# Tuning a nanobody against a YCII-related domain

The surface this nanobody covers is mostly helical, with acidic and nonpolar side chains close together and a short strand at one edge. It belongs to a YCII-related domain-containing protein from Bacillota. Nothing here is measured: all structures and binding effects are computer predictions.

Target: MKSPGKNSTPTSFRKASADMAQFIAFLTLSERMLAKKDWNDADETLVMEHFARLQRFAKQGKVIMAGRTQDDPPVGLVLFYAESLEDANDFIEDDPAVMGDVMRAVVRPYKVAVSNALLS

Starting nanobody: QVQLQESGGGLVQPGGSLRLSCAASGSDFRINTMGWYRQDPGKGRELVALISSTGTTVYAGSVKGRFTISRDNAKNTVYLEMSSLKPEDTAVYYCNALNRLGGEVIEEFWGQGTQVTVSS

Numbering runs sequentially along each chain rather than following an antibody scheme. Mutations are always in the binder, and each variant is built on the running best, initially the starting nanobody.

## CDR3 and the helix end

Versus the running best, R100M with G102R is predicted to bind worse. In CDR3, binder R100 packs against target V98 and M99 and hydrogen-bonds to their backbone, while the G102 backbone bonds to target E93. The variant docks differently, with the methionine against target M48 and the new arginine finding no stable partner. Losing those anchors may explain the move, though either mutation could be responsible.

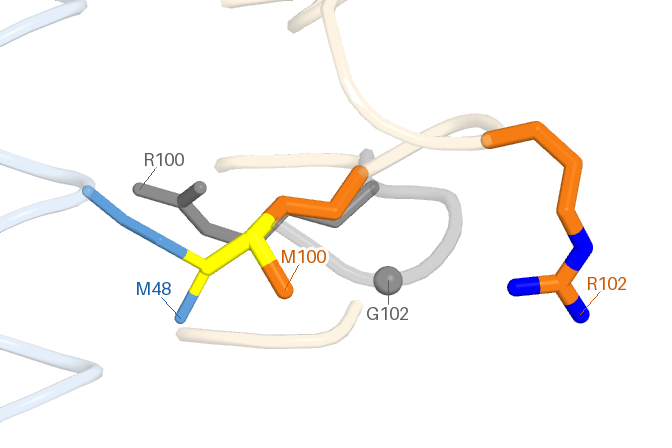
R100M and G102R with target M48 and the old binder laid onto the new pose; old side chains are gray, new ones orange and target residues blue. Throughout, dashed lines are the polar contacts of just the one model drawn; the description keeps to bonds found in a majority of the models.

## CDR2 and its neighbours

For this binder, V58W is predicted to help binding. The CDR2 valine rests on target L46, P96 and M99. Tryptophan keeps L46, trades the others for A42 and hydrogen-bonds to target E49. An indole offers both a broad nonpolar face and an NH donor, which seems to suit this mixed patch, even though binder L47 loses target L46 and binder R100 stops packing on target M99. V58W is carried forward.

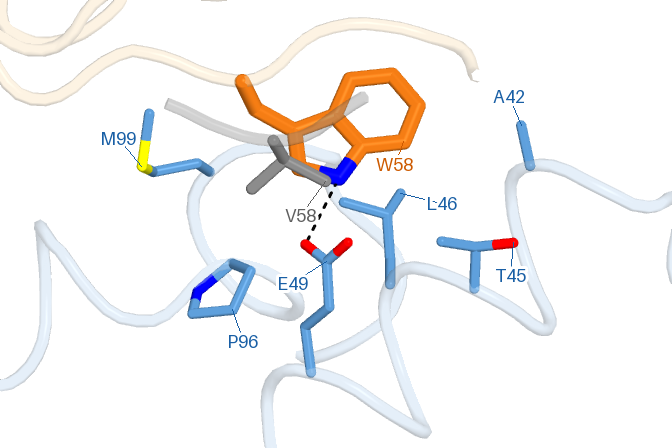
V58W with target A42, T45, L46, E49, P96 and M99.

Incorporating R30Y and T56D is expected to reduce affinity sharply. In CDR1, R30 forms a salt bridge with target D90, and tyrosine makes no lasting contact in its place. In CDR2, T56 hydrogen-bonds to target D94 and packs on D94 and M99, whereas aspartate presses a negative charge against D94. Both changes look electrostatically costly, and this variant cannot separate them.

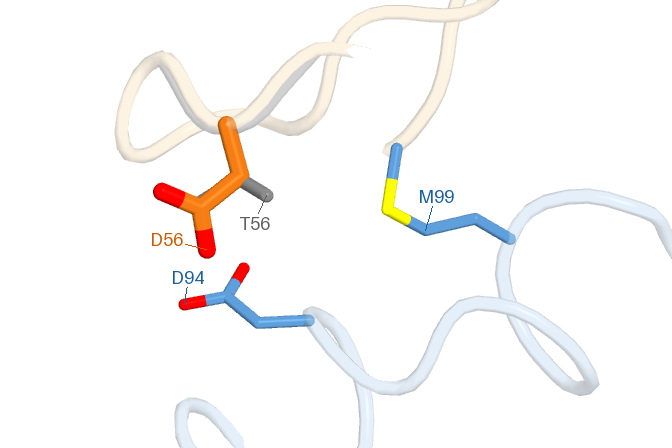
T56D with target D94 and M99.

Next is the binder carrying S53N, which roughly matches the running best in predicted binding. The CDR2 serine hydrogen-bonds to target E93, while asparagine has no consistent partner. That bond apparently contributes little, perhaps because water can replace it. Serine stays.

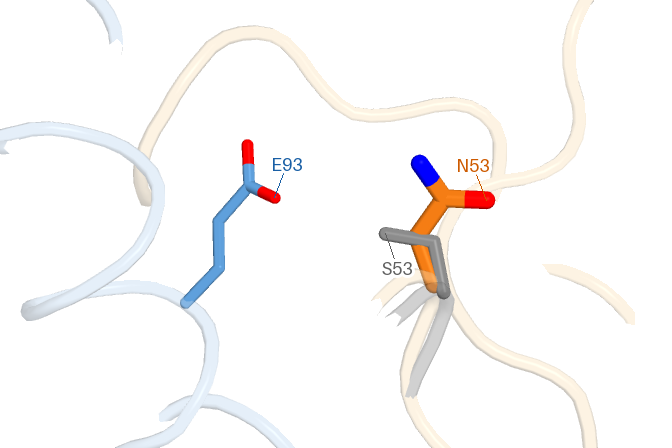
S53N with target E93.

Compared with the running best, T56K is predicted to bind about equally well. Lysine gives up the hydrogen bond to target D94 but still lies against D94 and M99. Its aliphatic stem may stand in for threonine's packing, though its charge yields no salt bridge. Threonine stays.

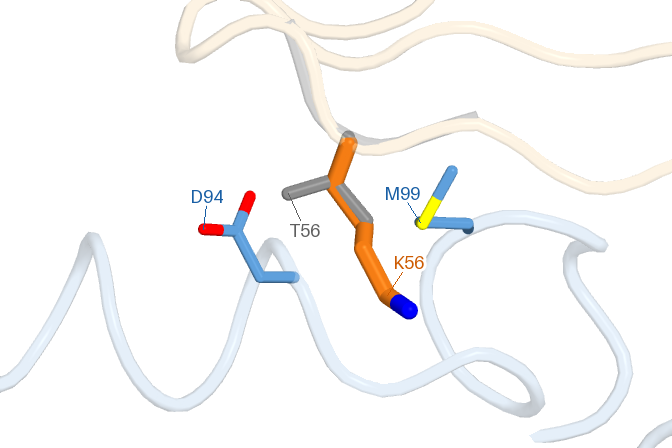
T56K with target D94 and M99.

For this binder, T56D alone greatly hinders predicted binding. Threonine's hydrogen bond and packing disappear, leaving a carboxylate beside target D94. Since lysine loses the same bond harmlessly, charge repulsion is the likelier culprit, perhaps compounded by lost packing. This mutation could by itself account for the earlier result with R30Y.

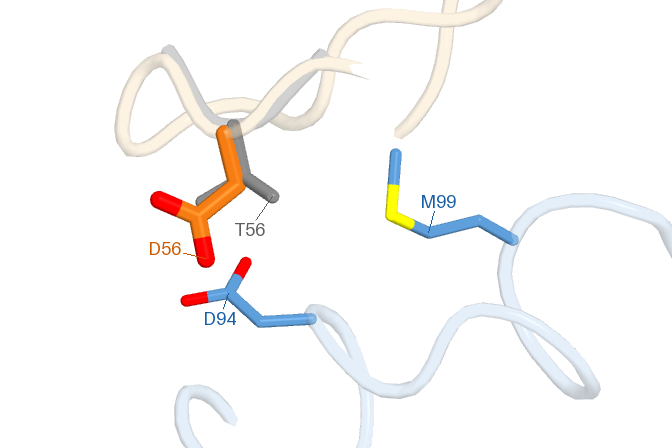
T56D with target D94 and M99.

Introducing S52Y is expected to cut affinity severely. Binder S52 hydrogen-bonds to target D94 while sitting against M99. With tyrosine, the complex has no reliable modelled arrangement, so its new contacts are unknown. A reasonable guess is that the ring cannot fit where a small hydroxyl does.

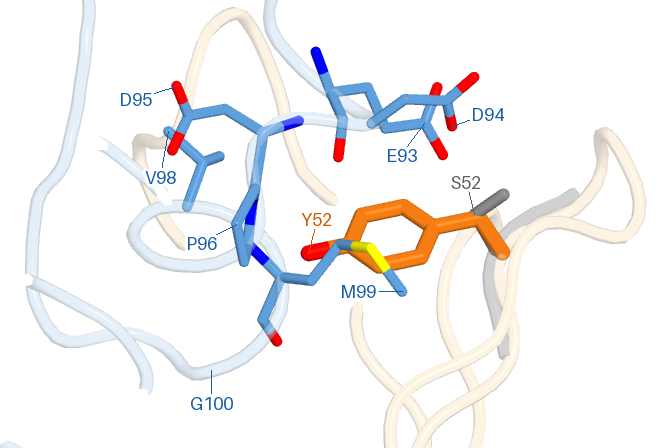
S52Y, laid onto the earlier design's pose, with target E93, D94, P96, V98 and M99 among the residues drawn.

The binder carrying L50Q and T54Y falls far short of the running best in predicted binding. In CDR2, L50 packs on target M99, and T54 lies against target D90 while hydrogen-bonding to D94. Again no trustworthy placement emerges. A polar amide may suit methionine poorly, and tyrosine may crowd the aspartates, but the blame cannot be divided.

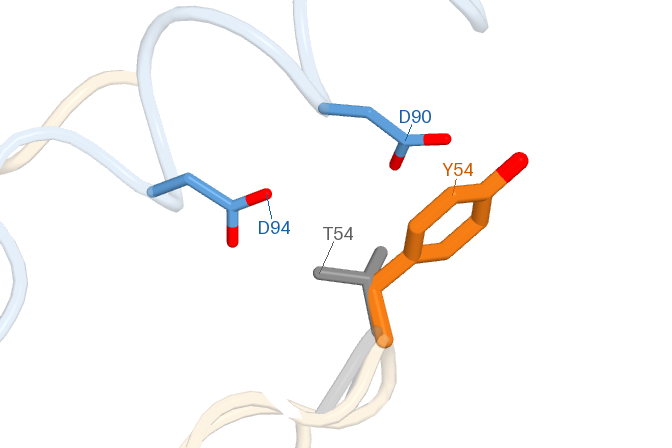
T54Y, laid onto the earlier design's pose, with target D90 and D94.

Versus the running best, T57A with W58I is predicted to bind worse. Binder T57 only grazes target M99, and alanine loses that touch. Isoleucine returns to the original valine's partners, target L46, P96 and M99, giving up A42 and the bond to E49. Binder T56 also slips off M99. The result fits a preference for the indole, although T57A may contribute.

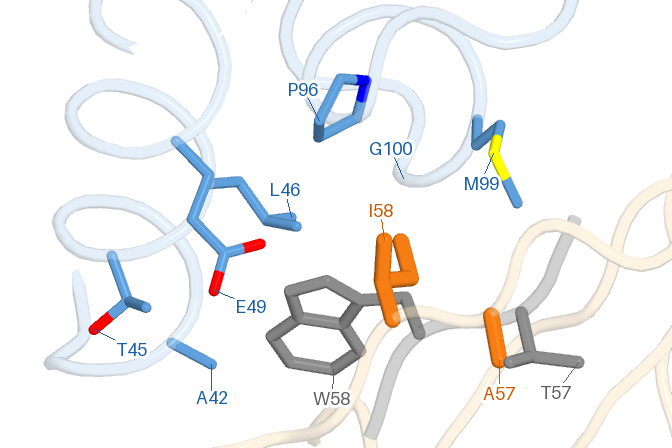
W58I and T57A with target A42, L46, E49, P96 and M99 among the residues drawn.

## The loops around target E93 and M99

For this binder, N32Q with R100I is predicted to hinder binding badly. In CDR1, N32 packs against and hydrogen-bonds to target E93, while R100 holds the backbone of target V98 and M99. Neither replacement keeps a stable contact, and the binder docks differently. Both variants that swap R100 for a nonpolar residue change pose, suggesting an anchoring role, but each carries a second mutation.

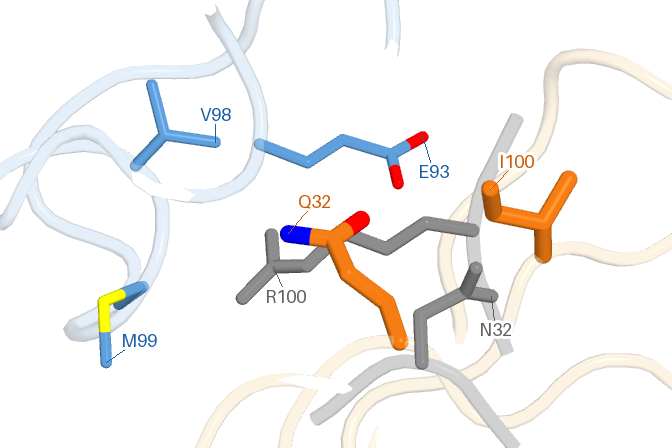
R100I and N32Q with target E93, V98 and M99.

Incorporating R30P and T33P is expected to leave affinity about the same. Proline at 30 gives up the salt bridge to target D90. At 33, also in CDR1, proline packs against target M99, which threonine only brushes. The backbone bond between binder G103 and target A105 is lost too. Gains and losses may cancel, and neither mutation is kept from this variant.

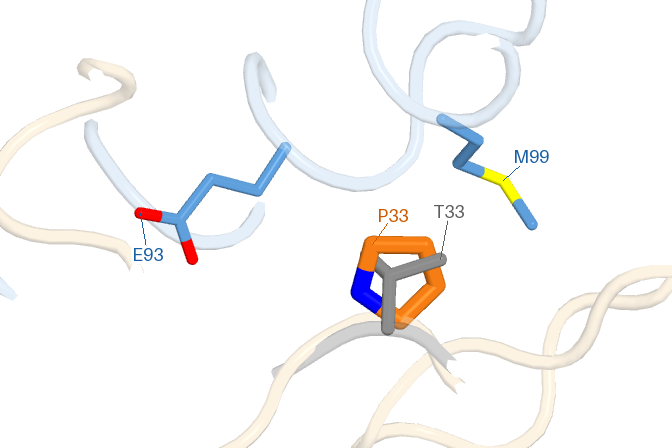
T33P with target E93 and M99.

The binder carrying T33P and I106V outperforms the running best in predicted binding. Proline again turns a glancing touch on target M99 into packing, while CDR3 position 106 makes no stable contact with either side chain. Binder R100 gains a salt bridge to target E93 and releases the V98 backbone, and binder G103 loses its bond to target A105. Proline's nonpolar ring plausibly suits methionine, but an indirect effect of I106V remains possible. Both are carried forward.

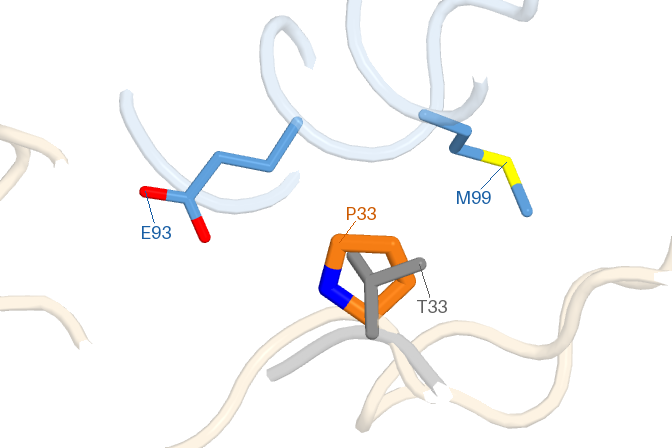
T33P with target E93 and M99.

Against the new running best, L50T with S52G is predicted to bind far worse. Threonine still packs on target M99, but glycine has no hydroxyl for target D94 and hardly reaches D94 or M99. Binder L47 picks up target G100, while binder N32 and R100 lose their polar links to target E93. Shrinking these CDR2 side chains together seems to unsettle the wider interface.

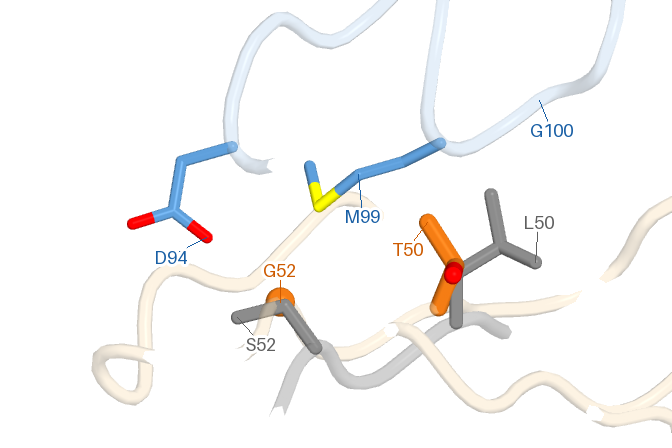
L50T and S52G with target D94, M99 and G100.

For this binder, R30Y hinders predicted binding. In the running best, R30 now pairs with target E93, and tyrosine replaces that salt bridge with a neutral hydrogen bond. Positive charge seems useful here. The earlier tolerance of R30P came alongside T33P, and at a stage when the arginine's partner was target D90.

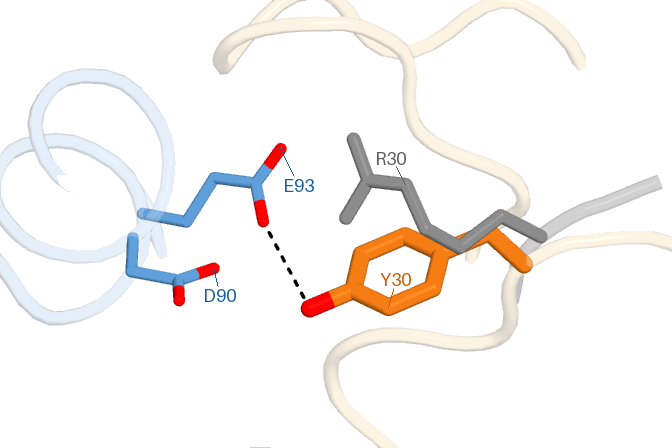
R30Y with target D90 and E93.

Incorporating N32D is expected to reduce affinity. Asparagine hydrogen-bonds to target E93, whereas the similarly shaped aspartate puts a like charge beside it. With size nearly unchanged, exchanging a donor for a repelling carboxylate is the likely cause.

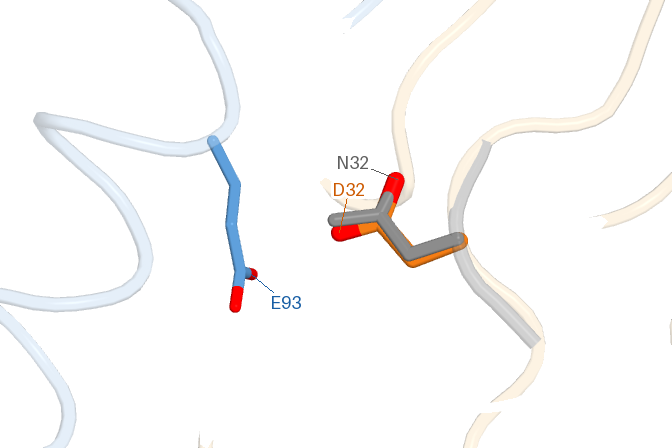
N32D with target E93.

## The contacts at target D90, D94 and D101

The binder carrying T54D trails the running best by a wide margin in predicted binding. Threonine packs against target D90 and D94 and hydrogen-bonds to D94. The variant has no dependable docked position, but adding an acid beside these aspartates would plausibly repel them.

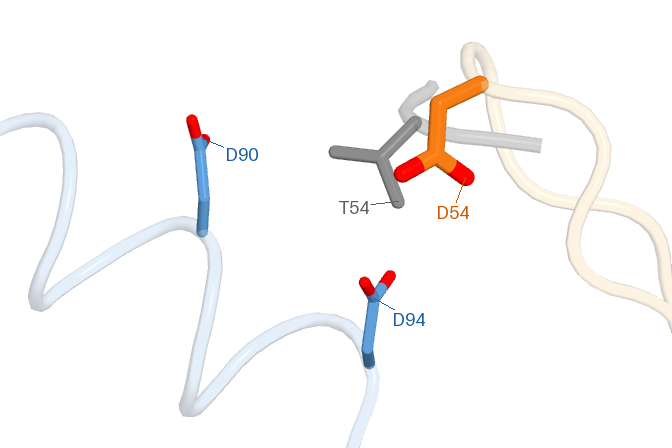
T54D with target D90 and D94.

Versus the running best, T54Y with L98N is predicted to bind worse. Tyrosine still packs on target D90 and D94, but its hydrogen bond goes to D90 instead of D94. In CDR3, asparagine loses leucine's faint contact with target D101, while binder W58 picks up packing on target A42. Tyrosine can evidently be accommodated in this background, and the cost could come from either mutation.

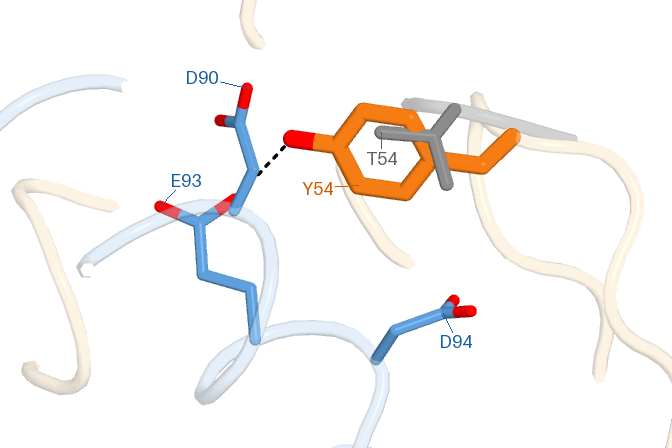
T54Y with target D90, E93 and D94.

For this binder, R30S with T54S strongly hinders predicted binding. Serine at 30 loses the salt bridge to target E93. Serine at 54 keeps the bond to target D94 but, lacking threonine's methyl group, no longer packs on D90 or D94. Binder R100 also leaves E93 and regains the target V98 backbone. Lost charge pairing and lost packing may both matter.

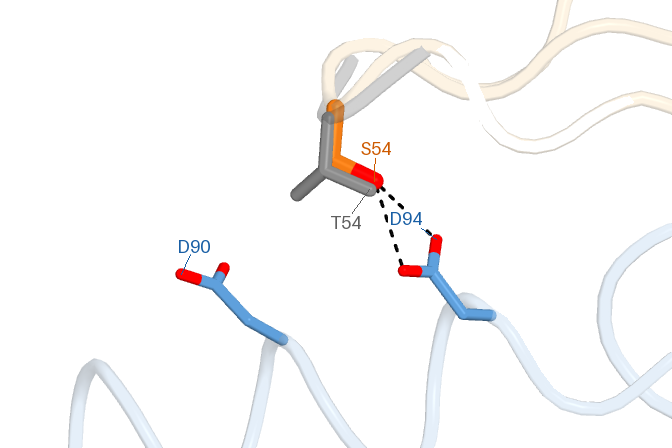
T54S with target D90 and D94.

Incorporating I51V and L98Y is expected to boost affinity. CDR2 position 51 only skims target M99, before and after. At 98, where leucine scarcely reaches target D101, tyrosine packs against it and forms a hydrogen bond, and binder E104 gains packing on target V106. The tyrosine's reach and hydroxyl offer the more visible explanation, though it is never tested without I51V. Both are carried forward.

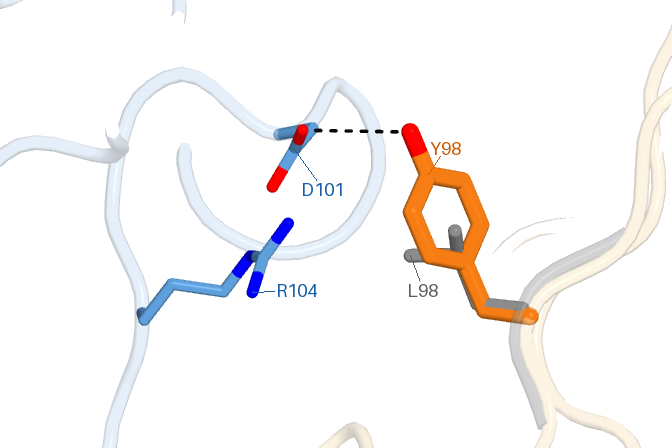
L98Y with target D101 and R104.

## The whole interface

The best design overall carries T33P, I51V, V58W, L98Y and I106V. It is predicted to bind far better than the starting nanobody, and its interface is modelled with confidence.

Final nanobody: QVQLQESGGGLVQPGGSLRLSCAASGSDFRINPMGWYRQDPGKGRELVALVSSTGTTWYAGSVKGRFTISRDNAKNTVYLEMSSLKPEDTAVYYCNAYNRLGGEVVEEFWGQGTQVTVSS

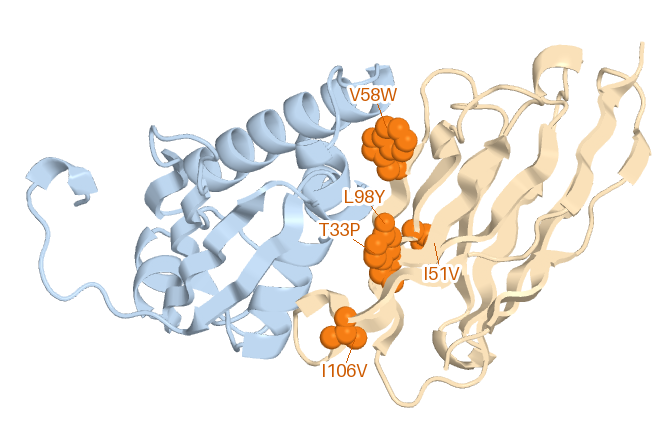
The final complex, with the target pale blue, the binder pale orange and the side chains that differ from the start as orange spheres.

The predictions favor a binder that meets the target's acidic D90, E93 and D94 with hydrogen-bond donors and positive charge. Binder R30, N32 and R100 converge on E93, while the small hydroxyl side chains of S52, T54 and T56 surround D94. Position 56 also tolerates lysine, and 53 tolerates asparagine.

Target M99 appears to want close nonpolar packing, supplied by binder P33 and L50 with help from S52 and T56. Toward the edges, the models favor aromatics that can donate a hydrogen bond: binder W58 over target A42, L46 and E49, and, less certainly, binder Y98 at target D101. Binder E104 and V105 add packing on the target strand at V106 and R104, respectively.

The clearest thing to avoid is negative charge at binder positions 32, 54 and 56, followed by bulk at 52. The predictions also argue against tyrosine at 30 and, on evidence from paired mutations only, against making 100 nonpolar or trimming 50, 52 and 54.